Designing an antibody against a PqqD family protein

How can an antibody fit a surface where oily side chains lie beside charged ones and an exposed stretch of backbone? Burying hydrocarbon is favorable, but polar groups stripped of water need new partners. This site, on an HPr-rel-A system PqqD family protein from Burkholderiales, poses that problem.

Target: MQYAFNSSRFALRGWIGHGGVVYDDADSALYEVSESAFQLLSLLKDRVNHSPDQSGQTTAQTAAHLAGLLIGETPEDTDIALVSSVLDDLRTMGVVTCRSA

Starting antibody Fv: VH: QVQLVQSGAEVKKPGSSVKVSCKASGGTFGQGGASWVRQAPGQGLEYLGYILPVLDLVRYNQKFKGRVTITADKSTSTAYMELSSLRSEDTAVYYCARSKVDPDEPNSYLYWGQGTMVTVSS VL: DVVMTQSPLSLPVTLGQPASISCRSSQSLLSSDGYYALYWFQQRPGQSPRRLIYKASNRASGVPDRFSGSGSGTDFTLKISRVEAEDVGVYYCMQVTQNPHTFGQGTKLEIK

Structure prediction before any mutation:
């Protein structure tokens, strides 16, 4: 399962450590997101901006990869499950999209 | 650039507790996790545990059998390590190290504090 | 626990000559993302540890290019192409694949 920030519909605003909001451009609404959701969305948004077309195959944006970036080391299965839960909540809101890896 | 400043040296009696602080200032304020590592005089490095506040995640080296408690205060960007039931073998320099959250790769143990000498003597 | 074994433990080197430090782990350090979660640190006398190499072969920012890391699986090497006086200190490998994170015993590099 690979996740991407739905930048065509949502804009992310906030500061790390202070939390954030997503602006839904389709219905002109603001939604608060948790600090963990904000940091995950920031990672996904920065990935789009810094990795346009690399020789690397599919850029890994799985829950495992994102958990590793937050932790700074190899994640355990429980870390991956926690990150997956946050990402799936965001997917239910439409803020992230996903496809099979 | 991130700087990590630790609390000052402490002299403790066996059986007491010590709480060491590690305050981050500068660039990546509030990012990443914090690890605690100690070094007894003339010895190597030993990992104590890790905290990632954004996920409410804390991990410990089980060797310490619940004597270590790691916490953080997000509002002050400060991590804490408390070691209880001190023994003479706990005499060491205690270091904090912090990761950077990097969109391209995992990036742990990047920033290190200056160390805090804890001396346990009767 | 993953056991990390360094050799040599003491490494006297003539200034300007190469140095090589070996680190062996008791199990593979391959992460699920396909990189080796092996770090090298330098600790100069009286100082905090400093990260030299991450992911087995990536040089940390500000680390001179005379330092290089290599290896895979369970066998890893730190090389210094030309030792300088400022390289005196203790070098540690560390794995971060499993809790607890574990260090090698350290290799003390000295100038002859």
């Amino acid at each position: 399962m690979q996740y991407a920030f739905n930048s065509s519909r949502f804009a992310l605003r906030g500061w790390i450590g202070h939390g954030g909001v997503v602006y839904d451009d389709a219905d002109s609404a603001l939604y608060e997101v948790s600090e963990s959701a904000f940091q995950l969305l920031s990672l996904l948004k920065d990935r789009v901006n810094h990795s346009p077309d690399q020789s690397g195959q599919t850029t890994a944006q799985t829950a495992a990869h994102l958990a590793g970036l937050l932790i700074g080391e190899t994640p355990e299965d429980t870390d991956i499950a926690l990150v997956s839960s946050v990402l799936d909540d965001l997917r239910t809101m439409g803020v992230v999209t996903c496809r099979s890896a | 650039q991130v700087q990590l400043v630790q609390s000052g040296a402490e002299v403790k009696k066996p059986g007491s507790s010590v709480k060491v602080s590690c305050k981050a200032s500068g660039g990546t304020f509030g990012q990443g996790g914090a690890s605690w590592v100690r070094q007894a005089p003339g010895q190597g490095l030993e990992y104590l545990g890790y905290i990632l506040p954004v996920l409410d995640l804390v991990r410990y080296n089980q060797k310490f059998k619940g004597r270590v408690t790691i916490t953080a205060d997000k509002s002050t960007s400060t991590a804490y390590m408390e070691l209880s039931s001190l023994r003479s073998e706990d005499t060491a320099v205690y270091y904090c190290a912090r990761s950077k959250v990097d969109p391209d790769e995992p990036n742990s143990y990047l920033y290190w504090g200056q160390g805090t000498m804890v001396t346990v003597s009767s | 626990d993953v056991v990390m074994t360094q050799s040599p433990l003491s490494l006297p080197v003539t200034l300007g000559q190469p140095a090589s430090i070996s680190c062996r782990s008791s199990q593979s350090l391959l992460s699920s993302d396909g990189y080796y979660a092996l770090y090298w640190f330098q600790q100069r006398p009286g100082q905090s540890p400093r990260r030299l190499i991450y992911k087995a072969s990536n040089r940390a920012s500000g680390v001179p290019d005379r330092f290089s890391g290599s290896g895979s699986g369970t066998d890893f090497t730190l090389k210094i192409s030309r030792v300088e006086a400022e390289d005196v200190g203790v070098y540690y490998c560390m794995q971060v694949t499993q809790n607890p994170h574990t260090f090698g015993q350290g290799t003390k590099l000295e100038i002859k």

Every structure here, and every verdict on whether binding rises, falls or holds, is computed rather than measured. Each mutant is built on and compared with the template, the best design so far. Numbering runs sequentially along each chain.

1. Problem: What do heavy-chain Gln31Leu and Asn107Phe do? Solution: Predicted affinity decreases, and the template stays. Heavy-chain Gln31 rests on target Ile16, while Asn107 grazes target Gly72. With both amides replaced by hydrophobic groups, the antibody cannot be placed reliably, so the contacts do not reveal which mutation is responsible.

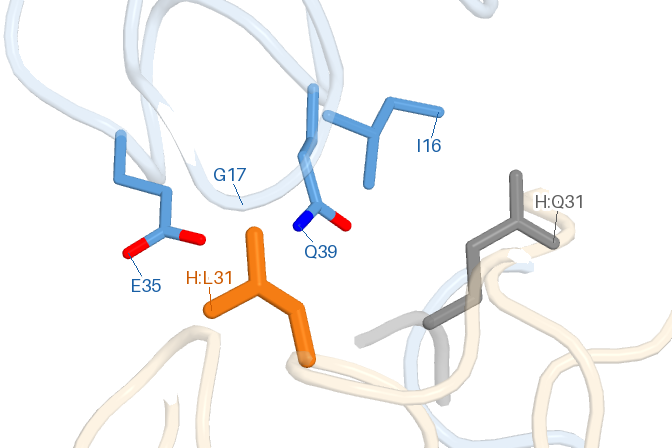
Heavy-chain Gln31Leu is overlaid on the template's pose, with the old side chain gray, the new one orange, and target Ile16, Gly17, Glu35 and Gln39 blue. Only one of the repeated predictions is pictured each time, with dashes for its possible hydrogen bonds; only those that persist from model to model count as bonds in the text.

2. Problem: How do heavy-chain Gly30His and Arg59His fare? Solution: They are expected to hurt greatly and are dropped. Heavy-chain Gly30 only brushes target Ile16, but Arg59 forms salt bridges with target Glu73, Glu76 and Asp79. The mutant has no dependable pose. Histidine, shorter and mostly neutral, probably cannot satisfy that acidic cluster, though Gly30His may contribute.

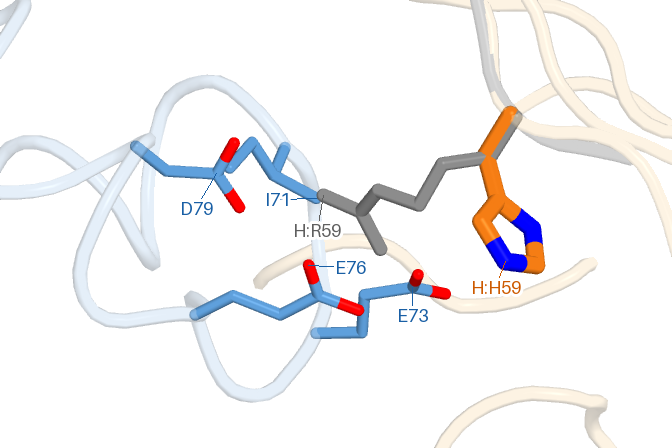
Heavy-chain Arg59His is overlaid on the template's pose beside target Glu73, Glu76 and Asp79.

3. Problem: What follows from heavy-chain Pro106Tyr? Solution: Predicted affinity increases, and this becomes the template. Proline lies against target Gly68 and Gly72; tyrosine also reaches Leu69 and Glu73. Its broad ring plausibly suits the backbone that glycines leave exposed. Elsewhere, the heavy-chain Gly30 backbone gains a hydrogen bond to target Gln39, while light-chain Asp33 loses one to target His65.

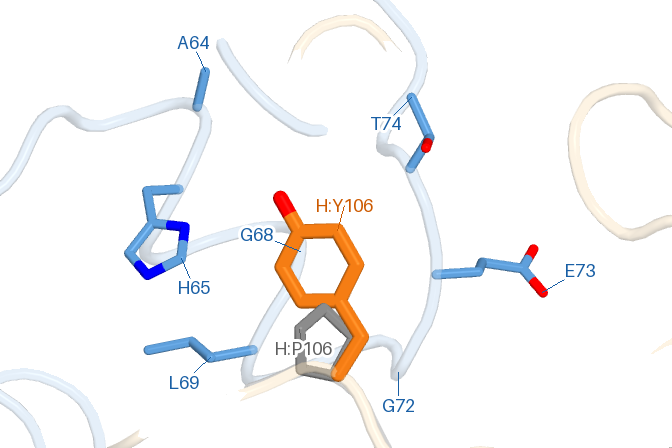
Heavy-chain Pro106Tyr appears with target Gly68, Leu69, Gly72 and Glu73.

4. Problem: What about heavy-chain Thr28Asn? Solution: Predicted affinity is about the same, and the template stays. Threonine leans on target Ile16, whereas the more polar asparagine finds no steady partner. That contact therefore seems to contribute little here.

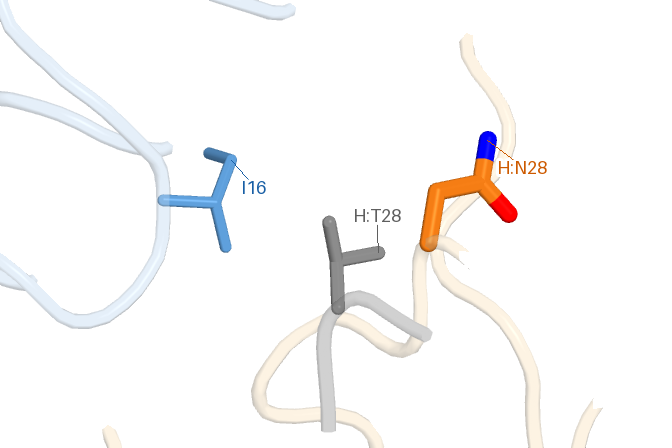
Heavy-chain Thr28Asn is shown beside target Ile16.

5. Problem: What happens with heavy-chain Asp104Glu and Tyr106Leu? Solution: The pair is predicted to be harmful and is discarded. Glutamate preserves the salt bridge to target Arg47, but leucine trades tyrosine's whole patch for target Leu70. The pose shifts, and heavy-chain Gly30 loses its bond to target Gln39. Removing the ring is the likelier cause, although the longer acid could also move the antibody.

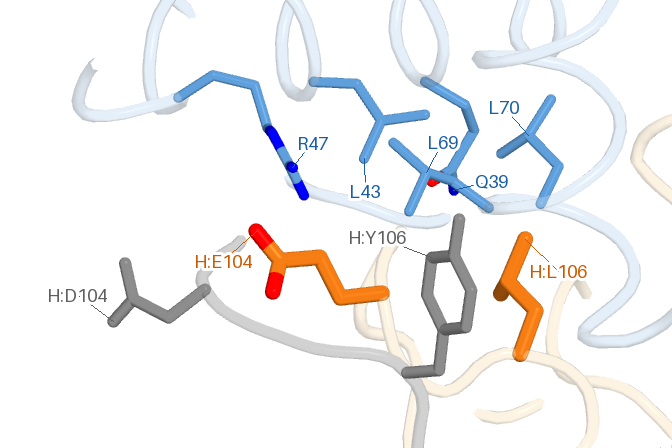
Heavy-chain Tyr106Leu and Asp104Glu appear near target Arg47, Leu69 and Leu70, with the template overlaid on the new pose.

6. Problem: How do heavy-chain Leu52Ala and Leu57Thr, both in CDR-H2, affect binding? Solution: They are expected to help, and both join the template. Alanine keeps target Ile71 but releases Leu70. Threonine hydrogen-bonds to target Asp79, which leucine merely touched. Heavy-chain Gly32 and Gly33 gain backbone-to-backbone bonds with target Leu70 and Ile71, although heavy-chain Val101 loses packing. Less bulk may let the backbones meet while a hydroxyl suits the acid, but neither mutation is tested alone.

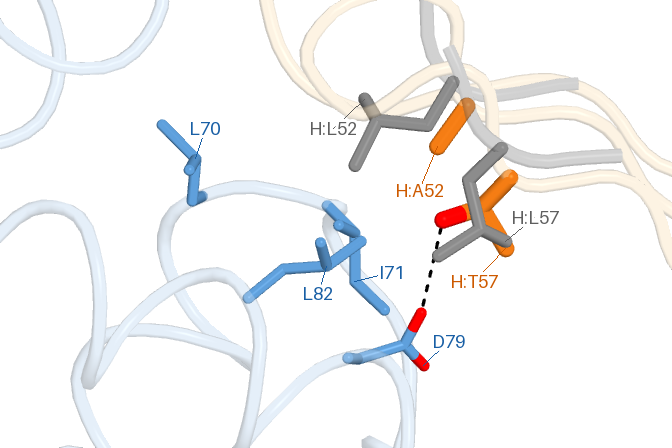
Heavy-chain Leu52Ala and Leu57Thr are drawn with target Leu70, Ile71, Asp79 and Leu82.

7. Problem: What if heavy-chain Thr57Leu and Tyr106Pro restore two starting residues? Solution: Predicted affinity decreases sharply, so the template stands. Threonine's bond to target Asp79 and tyrosine's coverage of target Gly68, Leu69 and Gly72 through Thr74 give way to no trustworthy pose. The starting design accommodates both restored residues, so their effect may depend on heavy-chain Ala52.

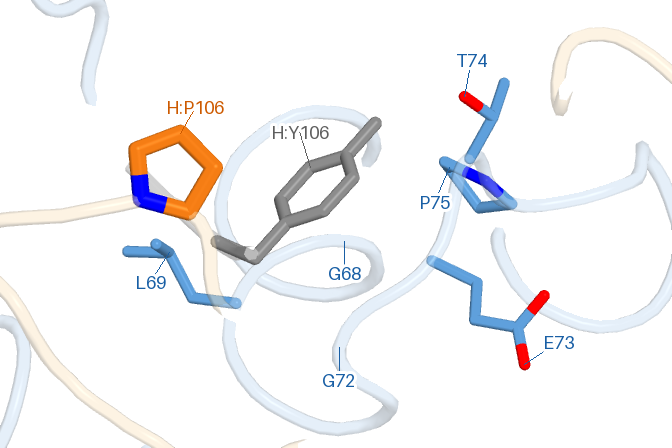
Heavy-chain Tyr106Pro is shown with target Gly68, Leu69, Gly72, Glu73 and Thr74.

8. Problem: What does light-chain Tyr35Asn do? Solution: It is predicted to be harmless, with no gain, and is not kept. Neither side chain at this CDR-L1 position holds a steady target contact, which probably explains the indifference.

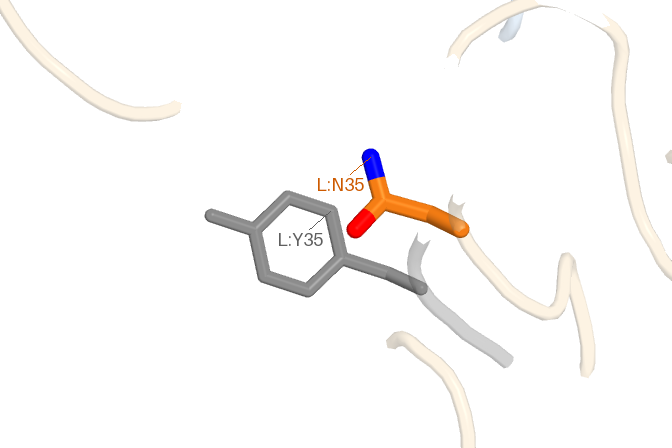
Light-chain Tyr35Asn is shown with no target residue close enough to draw.

9. Problem: How do heavy-chain Val54Gln and Arg59Glu fare? Solution: They are predicted to be very harmful and are dropped. Valine sits against target Ser36, Gln39 and Leu70. Arginine pairs with target Glu76 and Asp79 and bonds to the Thr74 backbone. No reliable pose emerges for the mutant. Repulsion between acids is a likely cause, though making valine's position polar may add to it.

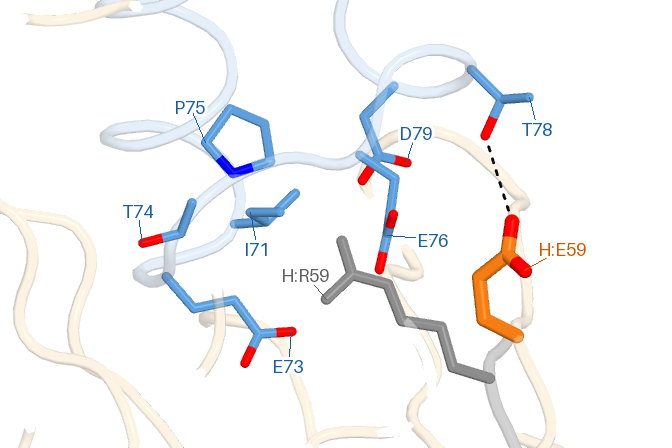
Heavy-chain Arg59Glu appears with target Glu73, Thr74, Glu76 and Asp79.

10. Problem: What comes of heavy-chain Thr28Asn with light-chain Val96Thr? Solution: Predicted affinity increases, and both enter the template. Asparagine touches target Ile16, which threonine no longer holds. Light-chain Thr96 keeps valine's backbone bond to target Thr74 and adds hydrogen bonds to Glu73 and Thr74, while light-chain His101 loses its bond to that glutamate. A hydroxyl on a valine-like frame plausibly suits this polar loop. Thr28Asn alone was neutral, but on an earlier template, so the credit remains uncertain.

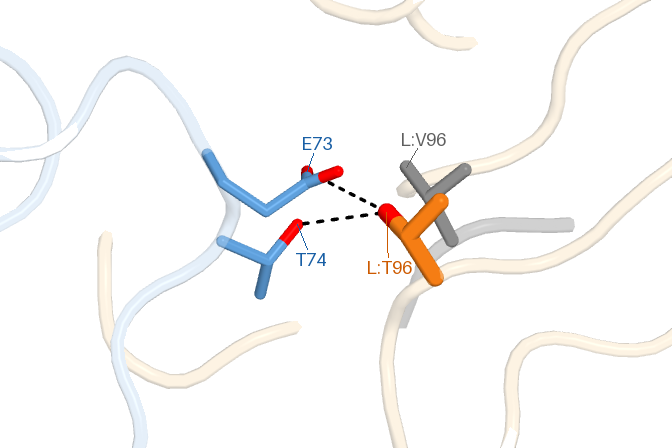
Light-chain Val96Thr is drawn beside target Glu73 and Thr74.

11. Problem: What do heavy-chain Val54Ile and Val101Ile do? Solution: They are expected to hurt, and the template stays. Heavy-chain residue 54 loses target Gln39 and Ile71, while residue 101 moves from target Leu69 to Gln39, Leu43 and Leu70. Hydrogen bonds form elsewhere, but heavy-chain Gly30 and Gly33 lose theirs to target Gln39 and Ile71. The added bulk may push CDR-H1 away.

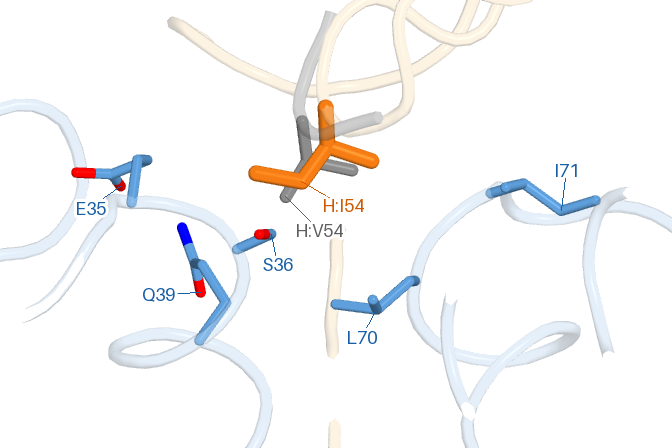
Heavy-chain Val54Ile appears with target Glu35, Ser36, Gln39, Leu70 and Ile71.

12. Problem: What about heavy-chain Gly30Ser and Gln31Ile? Solution: Predicted affinity holds roughly level, and neither is kept. Serine only skims the target, giving up glycine's backbone bond to target Gln39. Isoleucine meets target Leu70, where glutamine met Ile16. New hydrophobic packing may offset the losses.

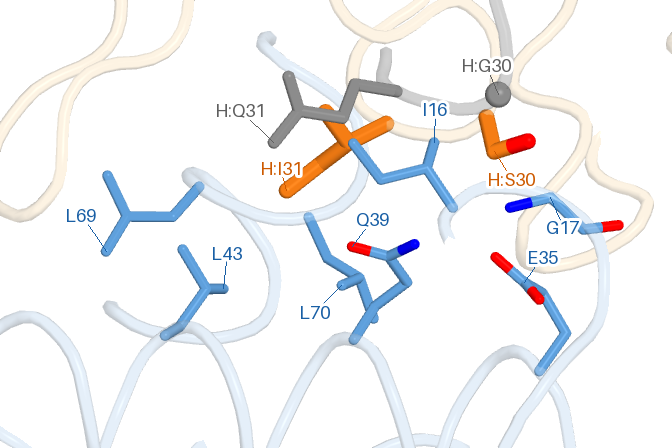
Heavy-chain Gln31Ile and Gly30Ser are shown with target Ile16, Gln39 and Leu70.

13. Problem: How does heavy-chain Val54Ile fare alongside heavy-chain Val58Leu? Solution: The pair is predicted to be harmless but no better, leaving the template unchanged. Isoleucine retains all of valine's contacts, and position 58 has no steady target partner before or after. This suggests that the decrease in mutant 11 comes from Val101Ile or from the combination.

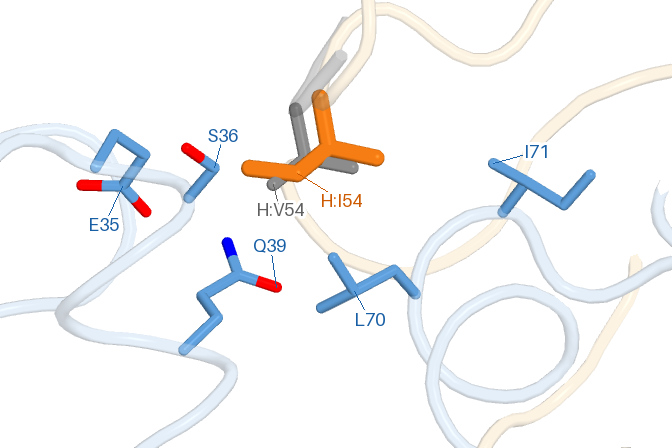
Heavy-chain Val54Ile is drawn among target Glu35, Ser36, Gln39, Leu70 and Ile71.

14. Problem: What is the effect of heavy-chain Asp102Thr? Solution: Predicted affinity hardly moves, and the template stays. Both side chains only graze target Leu69, so the charge seems dispensable. Neighboring heavy-chain Pro103 picks up target Asp46 without evident benefit.

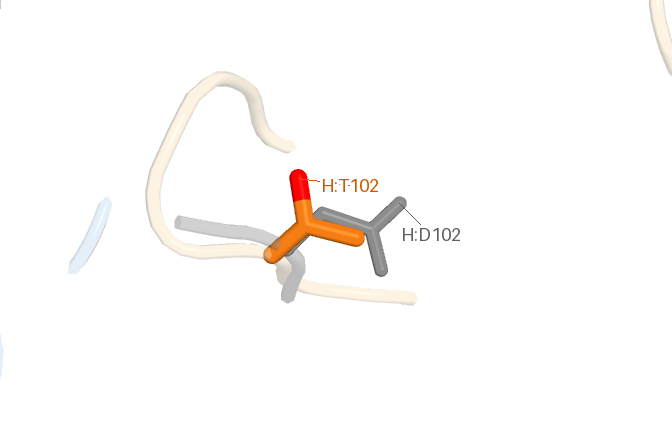
Heavy-chain Asp102Thr appears with no target residue near enough to draw.

15. Problem: What happens with light-chain His101Tyr? Solution: Predicted affinity decreases, and histidine stays. Either ring rests on target Glu73, so the local contact does not explain the result. Farther off, heavy-chain Val54 loses target Glu35 and Ile71, and heavy-chain Ser108 replaces Ser99 in bonding to target Gly72. The larger ring may disturb the overall fit.

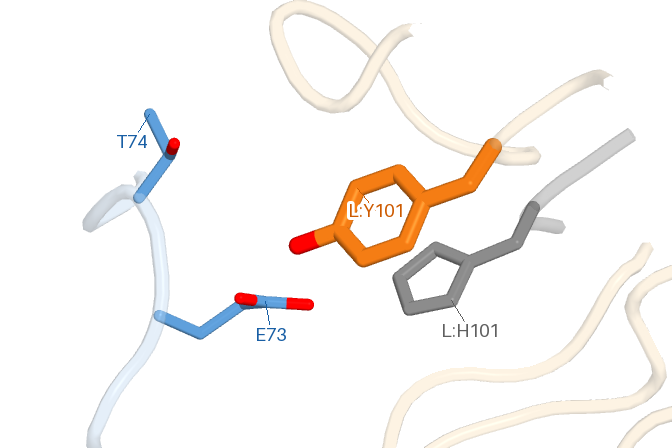
Light-chain His101Tyr is shown beside target Glu73 and Thr74.

16. Problem: How do heavy-chain Gly30Lys and Tyr50His fare? Solution: They are expected to make little difference and are not kept. Lysine preserves the backbone bond to target Gln39 and adds a bond to the Gly17 backbone. Histidine still touches target Glu73 but lacks tyrosine's bond to the Ile71 backbone. Gain and loss may cancel.

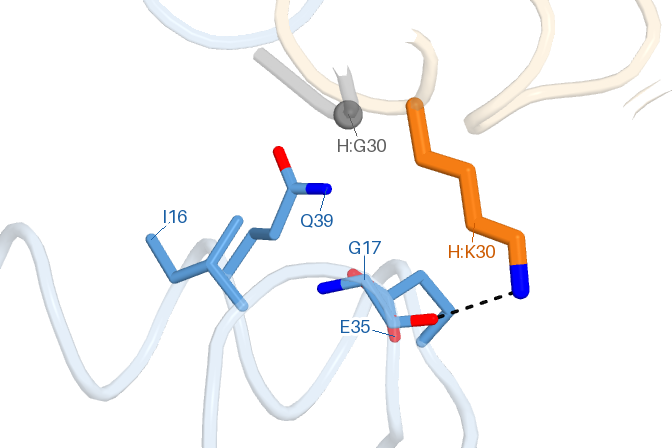
Heavy-chain Gly30Lys appears with target Ile16, Gly17, Glu35 and Gln39.

The best design is mutant 10, carrying heavy-chain Thr28Asn, Leu52Ala, Leu57Thr and Pro106Tyr with light-chain Val96Thr. Its predicted binding is far better than the starting design's, and its interface is modelled with moderate confidence.

Final design: VH: QVQLVQSGAEVKKPGSSVKVSCKASGGNFGQGGASWVRQAPGQGLEYLGYIAPVLDTVRYNQKFKGRVTITADKSTSTAYMELSSLRSEDTAVYYCARSKVDPDEYNSYLYWGQGTMVTVSS VL: DVVMTQSPLSLPVTLGQPASISCRSSQSLLSSDGYYALYWFQQRPGQSPRRLIYKASNRASGVPDRFSGSGSGTDFTLKISRVEAEDVGVYYCMQTTQNPHTFGQGTKLEIK

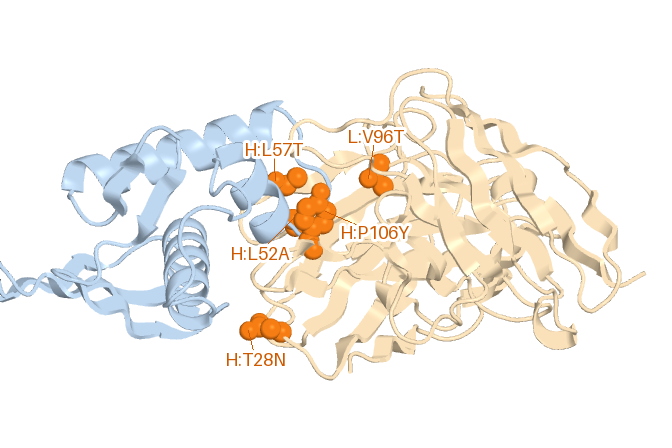
The final complex shows the target in pale blue and the antibody in pale orange, with side chains that differ from the start as orange spheres.

What, then, does this target want? The predictions favor an aromatic ring at heavy-chain 106, spread over target Gly68, Leu69 and Gly72 through Thr74. At the acidic patch they favor heavy-chain Arg59 facing target Glu76 and Asp79, with small hydroxyl side chains at heavy-chain 57 for target Asp79 and light-chain 96 for target Glu73 and Thr74. Around target Leu70 and Ile71, they favor a small residue at heavy-chain 52, a branched hydrophobe at 54, and room for backbone hydrogen bonds. An acid at heavy-chain 104 pairs with target Arg47. Apart from the ring, these preferences rest on paired mutations and modelled contacts.

The predictions argue against removing or reversing the charge at heavy-chain 59, giving up the ring at heavy-chain 106, and adding bulk at light-chain 101 or, probably, heavy-chain 101.